# Stepwise Edits to a Nanobody Against a DUF503 Domain-Containing Protein

The target was a bacterial DUF503 domain-containing protein, possibly a single domain of it, and the binder was a nanobody. Residues are numbered sequentially along each chain.

Target sequence: MQVVACRITLHLADNHTLKGKRQVVQALTARLRNRFNVSVAEVDSHDLWQTATLGLAVVAPDGAQAQRTIEQVVHFIEDSVRGEGEVVDFQTEYMPGVL

Starting nanobody sequence: EVQLVESGGGLVQPGGSLRLSCAASGRTFGLYSMAWFRQAPGQEREFVAGITFTGRTILYADSVRGRFTNSRDNSKNTLYLQMNSLRAEDTAVYYCAASNYFSLRGFRSVEELNYWGQGTLVTVSS

This is the structural model for those sequences.
């Protein structure tokens, strides 16, 4: 069993309210949960109008499957925010421990 | 961890082309964003090109934009640098580097890369 975590930061250049940011984040996280077997939440930057920081985790039988899933998830995020924002950084990691 | 081995360096005439490869082994290559750096004698390592682990974001130094193409094939665990219209100032040892972290600004910095290859020499000379 493998768990991969990813922290993703988005810049929403045309967003000027917290309400607008929350709507973008809520729509994105709902779409992610519907498309993928992932856990996702906004984990930082809650007070910023133009910055959204998402944390997500994938569990898979092995590292190769976990990697393929997280690759698809990040690709989906990049496509979903095109025109409204951009992915400005991310960090990925295999989480320690096996059950 | 990740081990990186560059290849494809050599001697080429000005205006020529060369393709560098970086083979990765060890842990899963597909979670790593990758970069090319180069170092001329007596100079510091400088950023050449970067690519995210998805392959969707590709960065270039201004000096190589339009002449170099950075790409990756995750099924082969390989990073490529196609270098066209080579110039004498492109002469350097080229290094492949990798990190599990990416930022649009920071990925151009030596300090942001965790793993490095040994380098491959490119010489552009008549």
């Amino acid at each position: 069993m493998q768990v991969v975590a990813c922290r993703i930061t988005l810049h929403l250049a045309d967003n000027h309210t917290l309400k607008g940011k929350r709507q973008v984040v809520q729509a994105l996280t709902a779409r992610l949960r519907n498309r993928f077997n992932v856990s996702v939440a906004e984990v930082d930057s809650h007070d910023l109008w133009q910055t959204a920081t998402l944390g997500l985790a994938v569990v898979a039988p092995d590292g190769a499957q976990a990697q393929r899933t997280i690759e698809q998830v990040v690709h989906f995020i990049e496509d979903s925010v095109r025109g409204e924002g951009e992915v400005v950084d991310f960090q990925t990691e295999y989480m320690p421990g096996v059950l | 961890e990740v081990q990186l081995v560059e290849s494809g360096g050599g001697l080429v005439q000005p205006g020529g082309s060369l393709r560098l490869s970086c083979a990765a082994s060890g842990r899963t290559f597909g979670l790593y964003s990758m970069a090319w750096f180069r170092q001329a004698p007596g100079q510091e390592r400088e950023f050449v090109a970067g690519i995210t682990f998805t392959g969707r974001t590709i960065l270039y130094a201004d000096s190589v934009r339009g002449r170099f193409t950075n790409s990756r094939d995750n099924s082969k665990n390989t990073l490529y640098l196609q270098m066209n219209s080579l110039r004498a100032e492109d002469t350097a040892v080229y290094y492949c580097a990798a990190s599990n972290y990416f930022s649009l600004r920071g990925f151009r910095s030596v300090e942001e890369l965790n793993y490095w290859g040994q380098g491959t020499l490119v010489t552009v000379s008549s």

Every structure and every effect described here was computed by a structural model; the effects are likely, but none has been verified by measurement.

## 1. L31I and L104R

Together, the edits L31I (CDR1) and L104R (CDR3) strengthened predicted binding to the target, and the mutant became the working design. Leu31 of the binder had packed on the target's Val4, Gln67, Ile70 and Tyr94. Ile31 packed on Gln67, Thr92, Glu93 and Tyr94, and kept the backbone hydrogen bond to Thr92. Leu104 had lain against the target's Val88. Arg104 kept the backbone pairing there, also reached Val87, and formed a salt bridge with Glu86. Elsewhere, Arg56 and Asn74 of the binder lost hydrogen bonds to His75 and Glu71. A positive charge facing a glutamate probably helped, although the two edits were not tested apart.

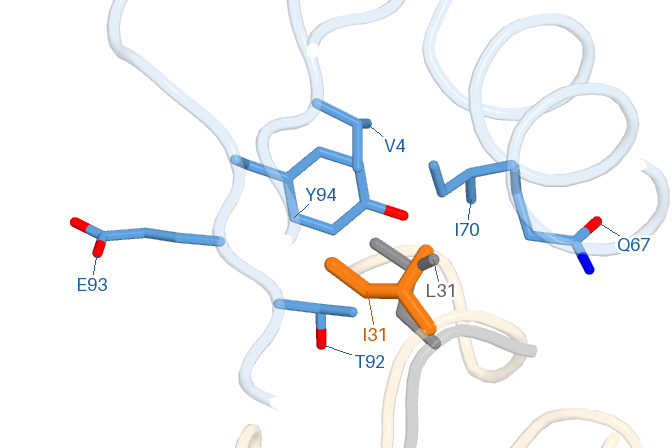
Close-up of L31I, with the old side chain in gray, the new one in orange, and the target's Val4, Gln67, Ile70, Thr92, Glu93 and Tyr94 in blue. Dashes in these pictures mark polar contacts in a single prediction; the description keeps to bonds found in a majority of the models.

## 2. Y32M, S33T, T54S and Y101F

When Y32M, S33T, T54S and Y101F were modeled together, the complex with the target was severely destabilized, and the working design stood. In CDR1, Tyr32 had made no lasting contact and Ser33 had only grazed the target's Phe90. In CDR2, Thr54 had packed on Val74 and His75, with a backbone hydrogen bond to His75. In CDR3, Tyr101 had packed on and hydrogen-bonded to Asp89. The model found no reliable placement for the mutant, so its new contacts are unknown. Phenylalanine lacks the hydroxyl of tyrosine and could not have kept the bond to Asp89, which may be part of the reason.

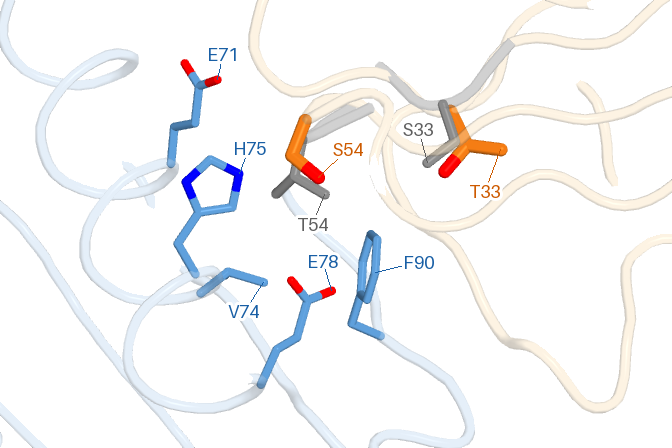
Close-up of T54S and S33T, with the variant laid onto the earlier design's pose, near the target's Glu71, Val74, His75, Glu78 and Phe90.

## 3. R56I and V110T

For binding to the target, the pair R56I (CDR2) and V110T (CDR3) was predicted to be strongly detrimental, so the working design was kept. Arg56 of the binder had packed on the target's His75 and Glu78 and formed salt bridges with Glu78 and Asp79, though it also sat near the like-charged Arg82. Val110 had made no lasting contact. The mutant could not be docked with any certainty. Isoleucine carries no charge, so those salt bridges could not survive, but whether their loss or the second edit mattered more could not be separated.

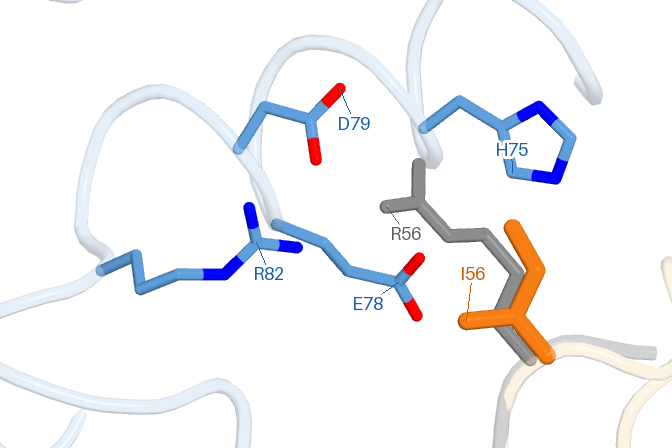
Close-up of R56I, with the variant laid onto the earlier design's pose, near the target's His75, Glu78, Asp79 and Arg82.

## 4. R56I and T57F

With the neighboring CDR2 edits R56I and T57F swapped in, the binder ended up, by prediction, binding about as well as the working design, which was retained. The salt bridges from Arg56 to the target's Glu78 and Asp79 were gone, and Ile56 made only slight contact with Glu71. Thr57 had touched nothing consistently, whereas Phe57 packed on Glu71, Val74, Glu78 and Phe90. The binder also sat in a different pose. The new aromatic contacts may have made up for the lost charge pairs.

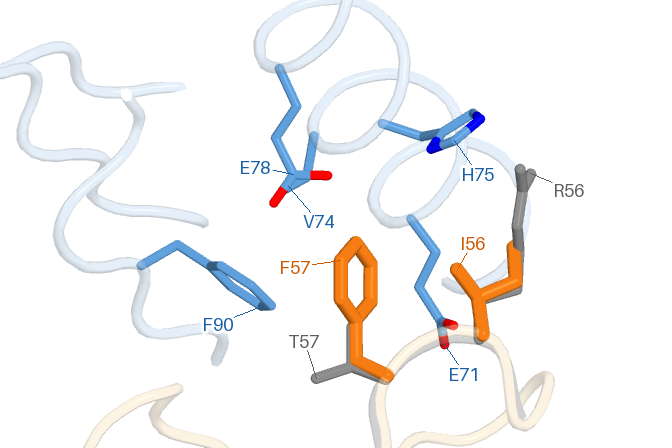
Close-up of R56I and T57F, with the old binder laid onto the new pose, near the target's Glu71, Val74, His75, Glu78 and Phe90.

## 5. R27K and Y32E

The CDR1 edits R27K and Y32E yielded a binder that, compared to the working design, was predicted to grip the target more firmly, and both were carried forward. Arg27 had packed on the target's Tyr94; Lys27 made no steady contact. Tyr32 had been idle, while Glu32 packed on Phe90 and Thr92 and hydrogen-bonded to Thr92. The pose shifted: the binder's Phe29 now packed on Gly63, Gln67 and Tyr94, while Ile31 lost its packing on Gln67 and Thr92 and its backbone hydrogen bond to Thr92. The new polar contact of Glu32 with Thr92 was a plausible contributor, but the shift in pose clouds the matter.

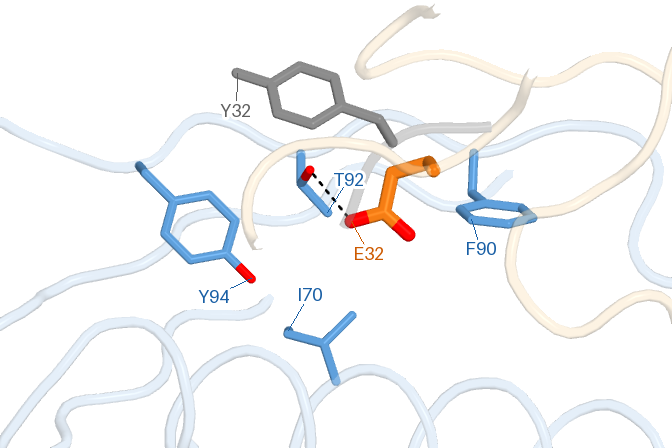
Close-up of Y32E near the target's Ile70, Phe90, Thr92 and Tyr94.

## 6. R56I and S103N

The edits R56I (CDR2) and S103N (CDR3) together greatly weakened predicted binding to the target, and the working design was unchanged. In the shifted pose, Arg56 of the binder had packed on and hydrogen-bonded to the target's His75. Ser103 had made only light contact with Val88 and Asp89. No trustworthy arrangement emerged for the mutant. Isoleucine's side chain cannot hydrogen-bond to His75, which may have counted against it here, where Thr57 remained beside it.

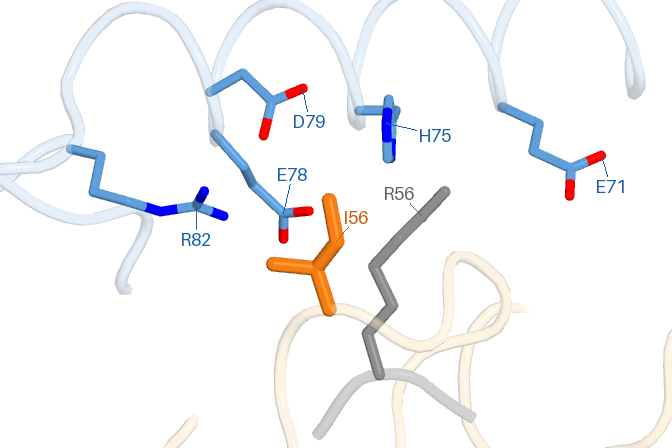
Close-up of R56I near the target's Glu71, His75, Glu78, Asp79 and Arg82.

## 7. R104Y and R105K

When the CDR3 edits R104Y and R105K were modeled, the complex with the target was severely destabilized, and neither was kept. Arg104 of the binder had formed a salt bridge with the target's Glu86, packed on Val88 and paired with it backbone to backbone. Arg105 had formed a salt bridge with Asp89. The mutant's pose was too uncertain to read. Tyrosine is neutral and could not have replaced the charge pair with Glu86, a likely cost; lysine at 105 kept its charge, so its share in the result is less clear.

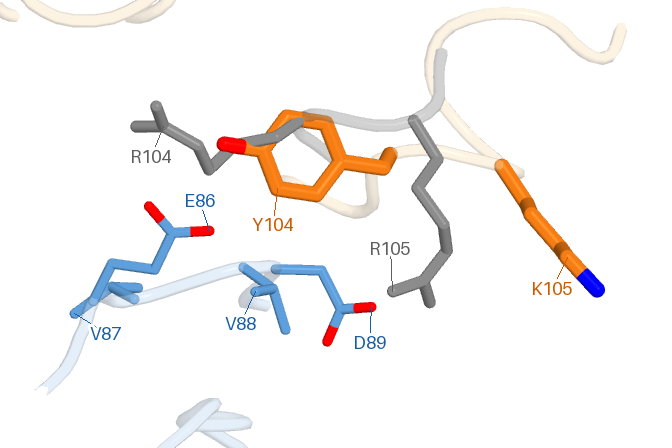
Close-up of R104Y and R105K, with the variant laid onto the earlier design's pose, near the target's Glu86, Val87, Val88 and Asp89.

## 8. T28Y, F29I, F53W and R104N

For binding to the target, the set T28Y, F29I, F53W and R104N was predicted to be strongly detrimental, and the working design remained. In CDR1, Thr28 had lightly touched the target's Gln67, while Phe29 had packed on Gly63, Gln67 and Tyr94. Phe53 in CDR2 had brushed Gln67 and Glu71. Arg104 in CDR3 had held Glu86 by charge and Val88 by packing and backbone pairing. The model could not place the mutant dependably. Asparagine is uncharged, so the link to Glu86 would have been lost, but with four edits together the blame cannot be assigned.

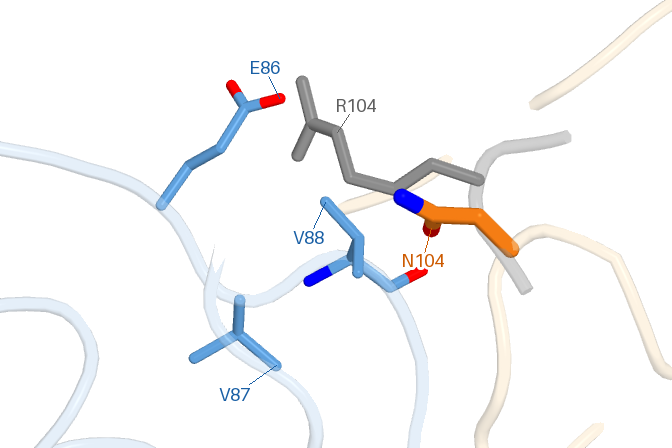
Close-up of R104N, with the variant laid onto the earlier design's pose, near the target's Glu86, Val87 and Val88.

## 9. N100Q and S103R

With the CDR3 edits N100Q and S103R swapped in, the binder ended up a much weaker one by prediction, and the working design was retained. Asn100 of the binder had bonded to the target's Thr92 twice over, backbone to backbone and from its side chain to the Thr92 backbone. Ser103 had lightly touched Val88 and Asp89. The mutant gave no dependable pose. Glutamine has the same amide on a longer chain, which may not have suited the space that asparagine filled, though the large arginine at 103 could equally have been at fault.

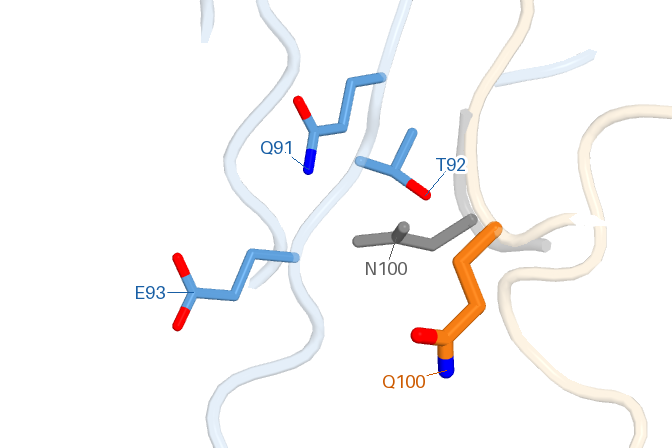
Close-up of N100Q near the target's Gln91, Thr92 and Glu93.

## 10. F29W and F102H

The edits F29W (CDR1) and F102H (CDR3) yielded a binder that, compared to the working design, was predicted to grip the target far less firmly; they were dropped. Phe29 of the binder had packed on the target's Gly63, Gln67 and Tyr94. Phe102 had packed on Phe90 and paired with it backbone to backbone. How the mutant would sit could not be determined. Histidine is more polar than phenylalanine and probably a poorer partner for Phe90, but the bulkier tryptophan may also have played a part.

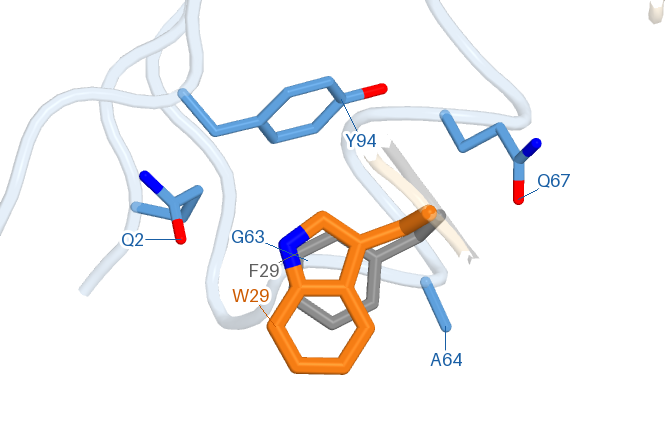
Close-up of F29W near the target's Gln2, Gly63, Ala64, Gln67 and Tyr94.

## 11. F29N, N100A, Y101N and R104Q

Combined, F29N, N100A, Y101N and R104Q greatly weakened predicted binding to the target, and the working design stood. The first edit lay in CDR1, the rest in CDR3. Between them, the original side chains had supplied Phe29's packing on the target's Gly63, Gln67 and Tyr94, Asn100's hydrogen bond to the Thr92 backbone, Tyr101's packing on Asp89 and Gln91, and Arg104's salt bridge with Glu86. No credible pose was found. The replacements removed two aromatic rings, an amide and a charge, a broad loss that fits the result without ranking the edits.

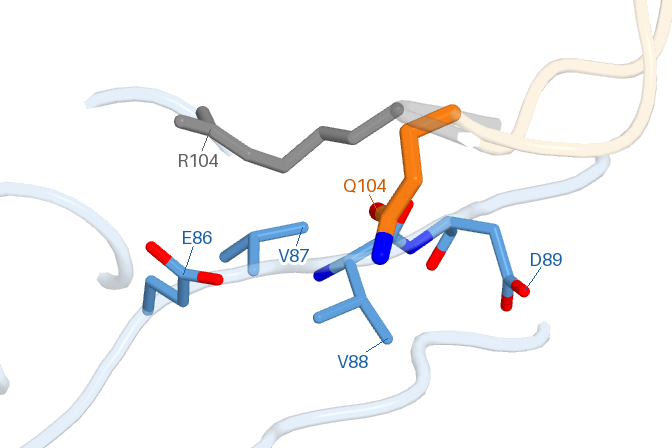
Close-up of R104Q, with the variant laid onto the earlier design's pose, near the target's Glu86, Val87, Val88 and Asp89.

## 12. T52S and S103N

When T52S (CDR2) and S103N (CDR3) were modeled, the complex with the target was destabilized, plainly though not drastically, and the working design was kept. This mutant did have a readable pose. Ser52 packed on the target's Phe90, where Thr52 had made no steady contact, and Asn103 packed on Asp89. The pose shifted, so that Thr28 packed on Tyr94, and Gly30 and Ile31 made backbone hydrogen bonds to Gln67 and Thr92. Phe29, however, lost its packing on Gly63, Gln67 and Tyr94. That lost aromatic contact may have outweighed the gains, but the contacts alone do not settle it.

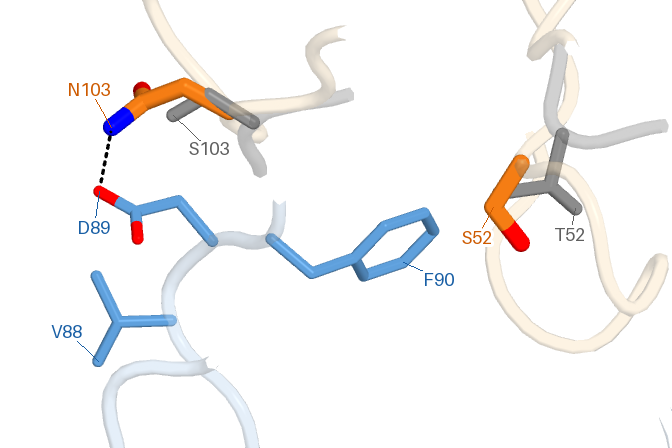
Close-up of S103N and T52S near the target's Val88, Asp89 and Phe90.

## 13. T28R, G30E, I31L and N100L

For binding to the target, the set T28R, G30E, I31L and N100L was predicted to be strongly detrimental, and none was carried forward. The three CDR1 residues had made only slight contacts: Thr28 and Ile31 with the target's Gln67, and Gly30 with Thr92 and Tyr94. Asn100 in CDR3 had made its paired hydrogen bonds to Thr92. The mutant had no pose worth interpreting. Leucine's side chain cannot hydrogen-bond, so the side-chain link to the Thr92 backbone would have gone, a probable but unisolated cost.

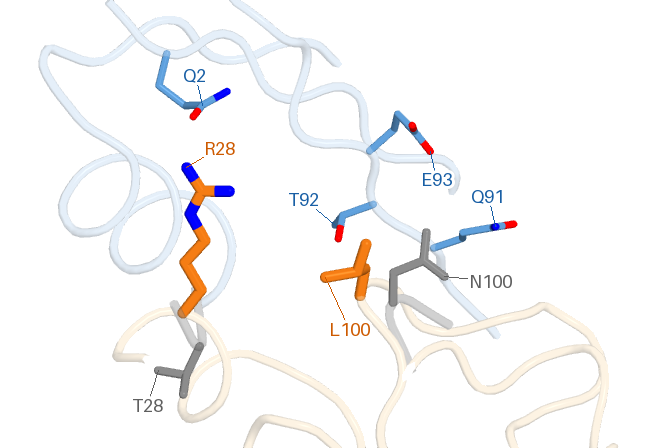
Close-up of N100L and T28R, with the variant laid onto the earlier design's pose, near the target's Gln2, Gln91, Thr92 and Glu93.

## 14. F53L and F102H

With F53L (CDR2) and F102H (CDR3) swapped in, the binder ended up a much weaker one by prediction, leaving the working design in place. Phe53 of the binder had only brushed the target's Gln67 and Glu71, whereas Phe102 had packed on Phe90 and paired with its backbone. The model again offered no firm placement. Since Phe102 had the more substantial contacts, its exchange for a more polar ring was the likelier cause, but F53L was not tested alone.

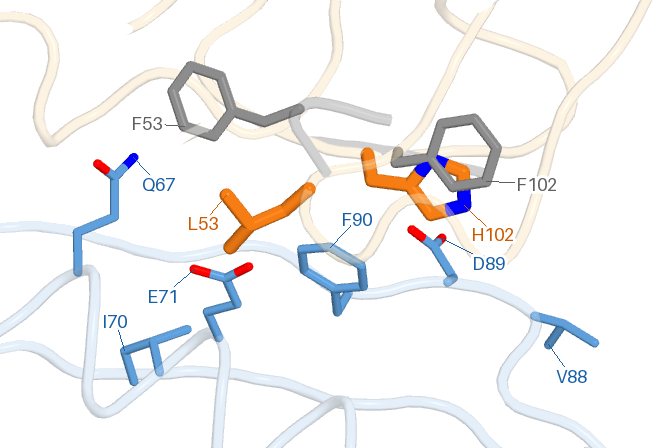
Close-up of F102H and F53L near the target's Gln67, Ile70, Glu71, Val88, Asp89 and Phe90.

## 15. F53I and N100P

The edits F53I (CDR2) and N100P (CDR3) yielded a binder that, compared to the working design, was predicted to grip the target far less firmly, and they were set aside. Phe53 had made slight contact with the target's Gln67 and Glu71. Asn100 had bonded to Thr92 through both backbone and side chain. The mutant's position on the target stayed unresolved. Proline has no backbone N–H and no amide side chain, so it was probably unable to reproduce the bonding at Thr92.

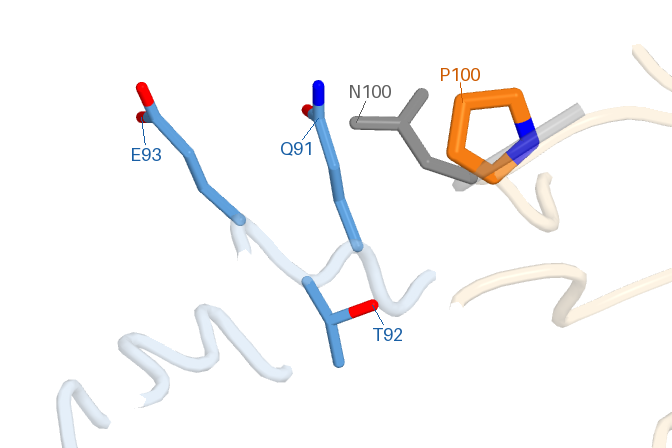
Close-up of N100P near the target's Gln91, Thr92 and Glu93.

## 16. R56H and Y101V

Together, R56H (CDR2) and Y101V (CDR3) greatly weakened predicted binding to the target, and the working design was unchanged. Arg56 of the binder had packed on and hydrogen-bonded to the target's His75, and Tyr101 had packed on Asp89 and Gln91. The mutant could not be positioned with confidence. Valine is smaller than tyrosine and has no ring, so it probably covered less of Asp89 and Gln91; the effect of histidine at 56 could not be told apart.

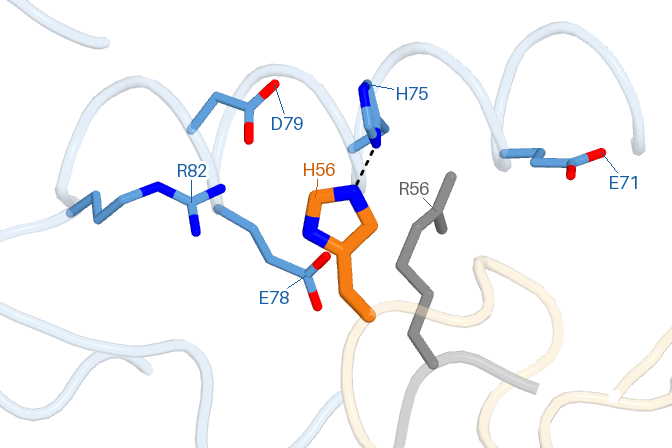
Close-up of R56H near the target's Glu71, His75, Glu78, Asp79 and Arg82.

## 17. K27R, R56I, T57F and S103N

When K27R, R56I, T57F and S103N were modeled together, the complex with the target was greatly stabilized, and all four entered the working design. In CDR2, Arg56 gave up its hydrogen bond to the target's His75, and Ile56 packed on Glu71, Gln72 and His75. Thr57 had been idle; Phe57 packed on Val74, His75 and Phe90. Thr52 gained a hydrogen bond to Glu71, and Phe53 packed on Ala64 and made a backbone hydrogen bond to Glu71. In CDR1, position 27 stayed out of contact, Phe29 lost its packing on Gln67, and Glu32 lost its contacts with Thr92. In CDR3, Asn103 touched Val88 and Asp89 as lightly as Ser103 had. The larger nonpolar surface in CDR2 was the most likely source of the gain, though the edits were not separated.

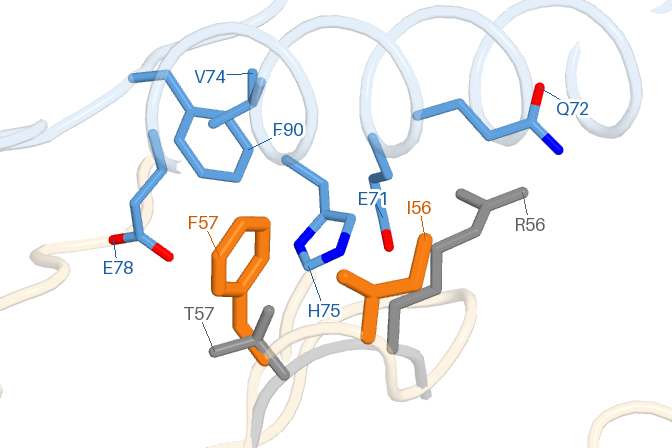
Close-up of R56I and T57F, with the old binder laid onto the new pose, near the target's Glu71, Gln72, Val74, His75, Glu78 and Phe90.

## 18. I31T, I56V, F102D and R104K

For binding to the target, the set I31T, I56V, F102D and R104K was predicted to be strongly detrimental, and the working design was kept. Ile31 in CDR1 had barely met the target's Gln67, and Ile56 in CDR2 had packed on Glu71, Gln72 and His75. In CDR3, Phe102 had packed on and paired with Phe90, while Arg104, now in a salt bridge with Glu78, had packed on Val87 and paired with Val88. No secure pose was obtained. Aspartate puts a negative charge where an aromatic ring had met Phe90, probably a serious mismatch, though three other edits came with it.

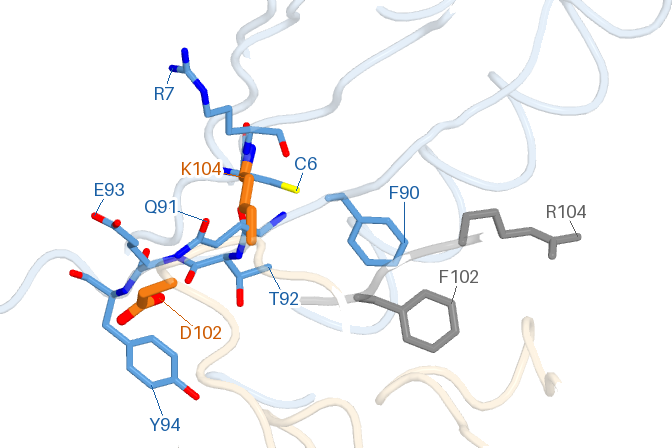
Close-up of R104K and F102D, with the variant laid onto the earlier design's pose, near the target's Cys6, Arg7, Phe90, Gln91, Thr92, Glu93 and Tyr94.

## The Final Design

The best design overall was the mutant that introduced K27R, R56I, T57F and S103N. Relative to the start it carried L31I, Y32E, R56I, T57F, S103N and L104R, position 27 having returned to arginine. It was predicted to bind far better than the starting nanobody.

Final nanobody sequence: EVQLVESGGGLVQPGGSLRLSCAASGRTFGIESMAWFRQAPGQEREFVAGITFTGIFILYADSVRGRFTNSRDNSKNTLYLQMNSLRAEDTAVYYCAASNYFNRRGFRSVEELNYWGQGTLVTVSS

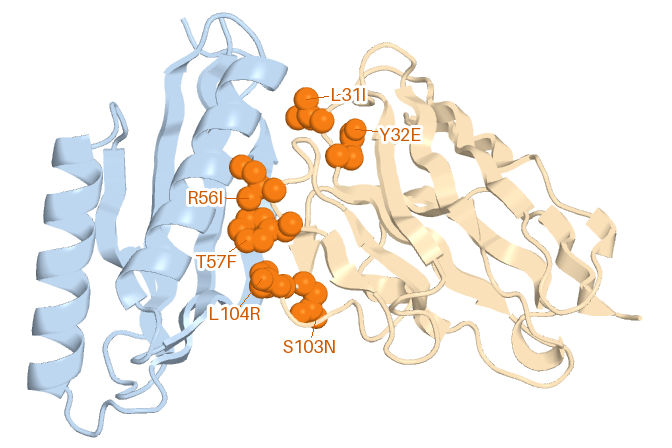
The whole final complex, with the target in pale blue, the binder in pale orange, and the side chains that differ from the start as orange spheres.

## What This Target Wants from a Binder

The predictions favored a binder that met two surfaces of the target: the strand from Glu86 to Glu93, and the helical face from Ala64 to Glu78.

CDR3 served the strand. Asn100, Phe102 and Arg104 paired with the backbones of Thr92, Phe90 and Val88. Position 100 favored asparagine, whose side chain also bonded to the Thr92 backbone; glutamine, alanine, leucine and proline all appeared in much weaker mutants. Position 102 favored phenylalanine against Phe90, and histidine and aspartate fared badly. Tyrosine at 101 met Asp89 and Gln91, and no mutant with phenylalanine, asparagine or valine there held up. Arginine suited 104, near Glu86 and Glu78; tyrosine, asparagine, glutamine and even lysine came with large losses. Arginine at 105 also found acidic partners, and its one replacement, lysine, did no better. Nearly all these replacements were tested alongside others, so the pattern is suggestive rather than proven.

CDR2 served the helix. Phenylalanine at 57 appeared to be the key companion to isoleucine at 56: R56I came with large losses in both mutants that kept Thr57, but with no loss, and later a large gain, when Phe57 was present. Phenylalanine at 53 was best left alone, since mutants with tryptophan, leucine or isoleucine there all failed. Threonines at 52 and 54 bonded to Glu71 in the final complex, and serine at either site came with a weaker mutant.

CDR1 mattered less clearly. Isoleucine at 31 and glutamate at 32 came with gains, but their contacts changed as the pose moved. S103N appeared in both poor and good mutants, so it supports no rule.

Overall, the predictions favor keeping aromatic side chains against Phe90 and Val74, arginines near the acidic residues, and the asparagine at Thr92. They advise against placing negative charge against Phe90, neutral side chains at 104, or proline where the binder's backbone pairs with the strand.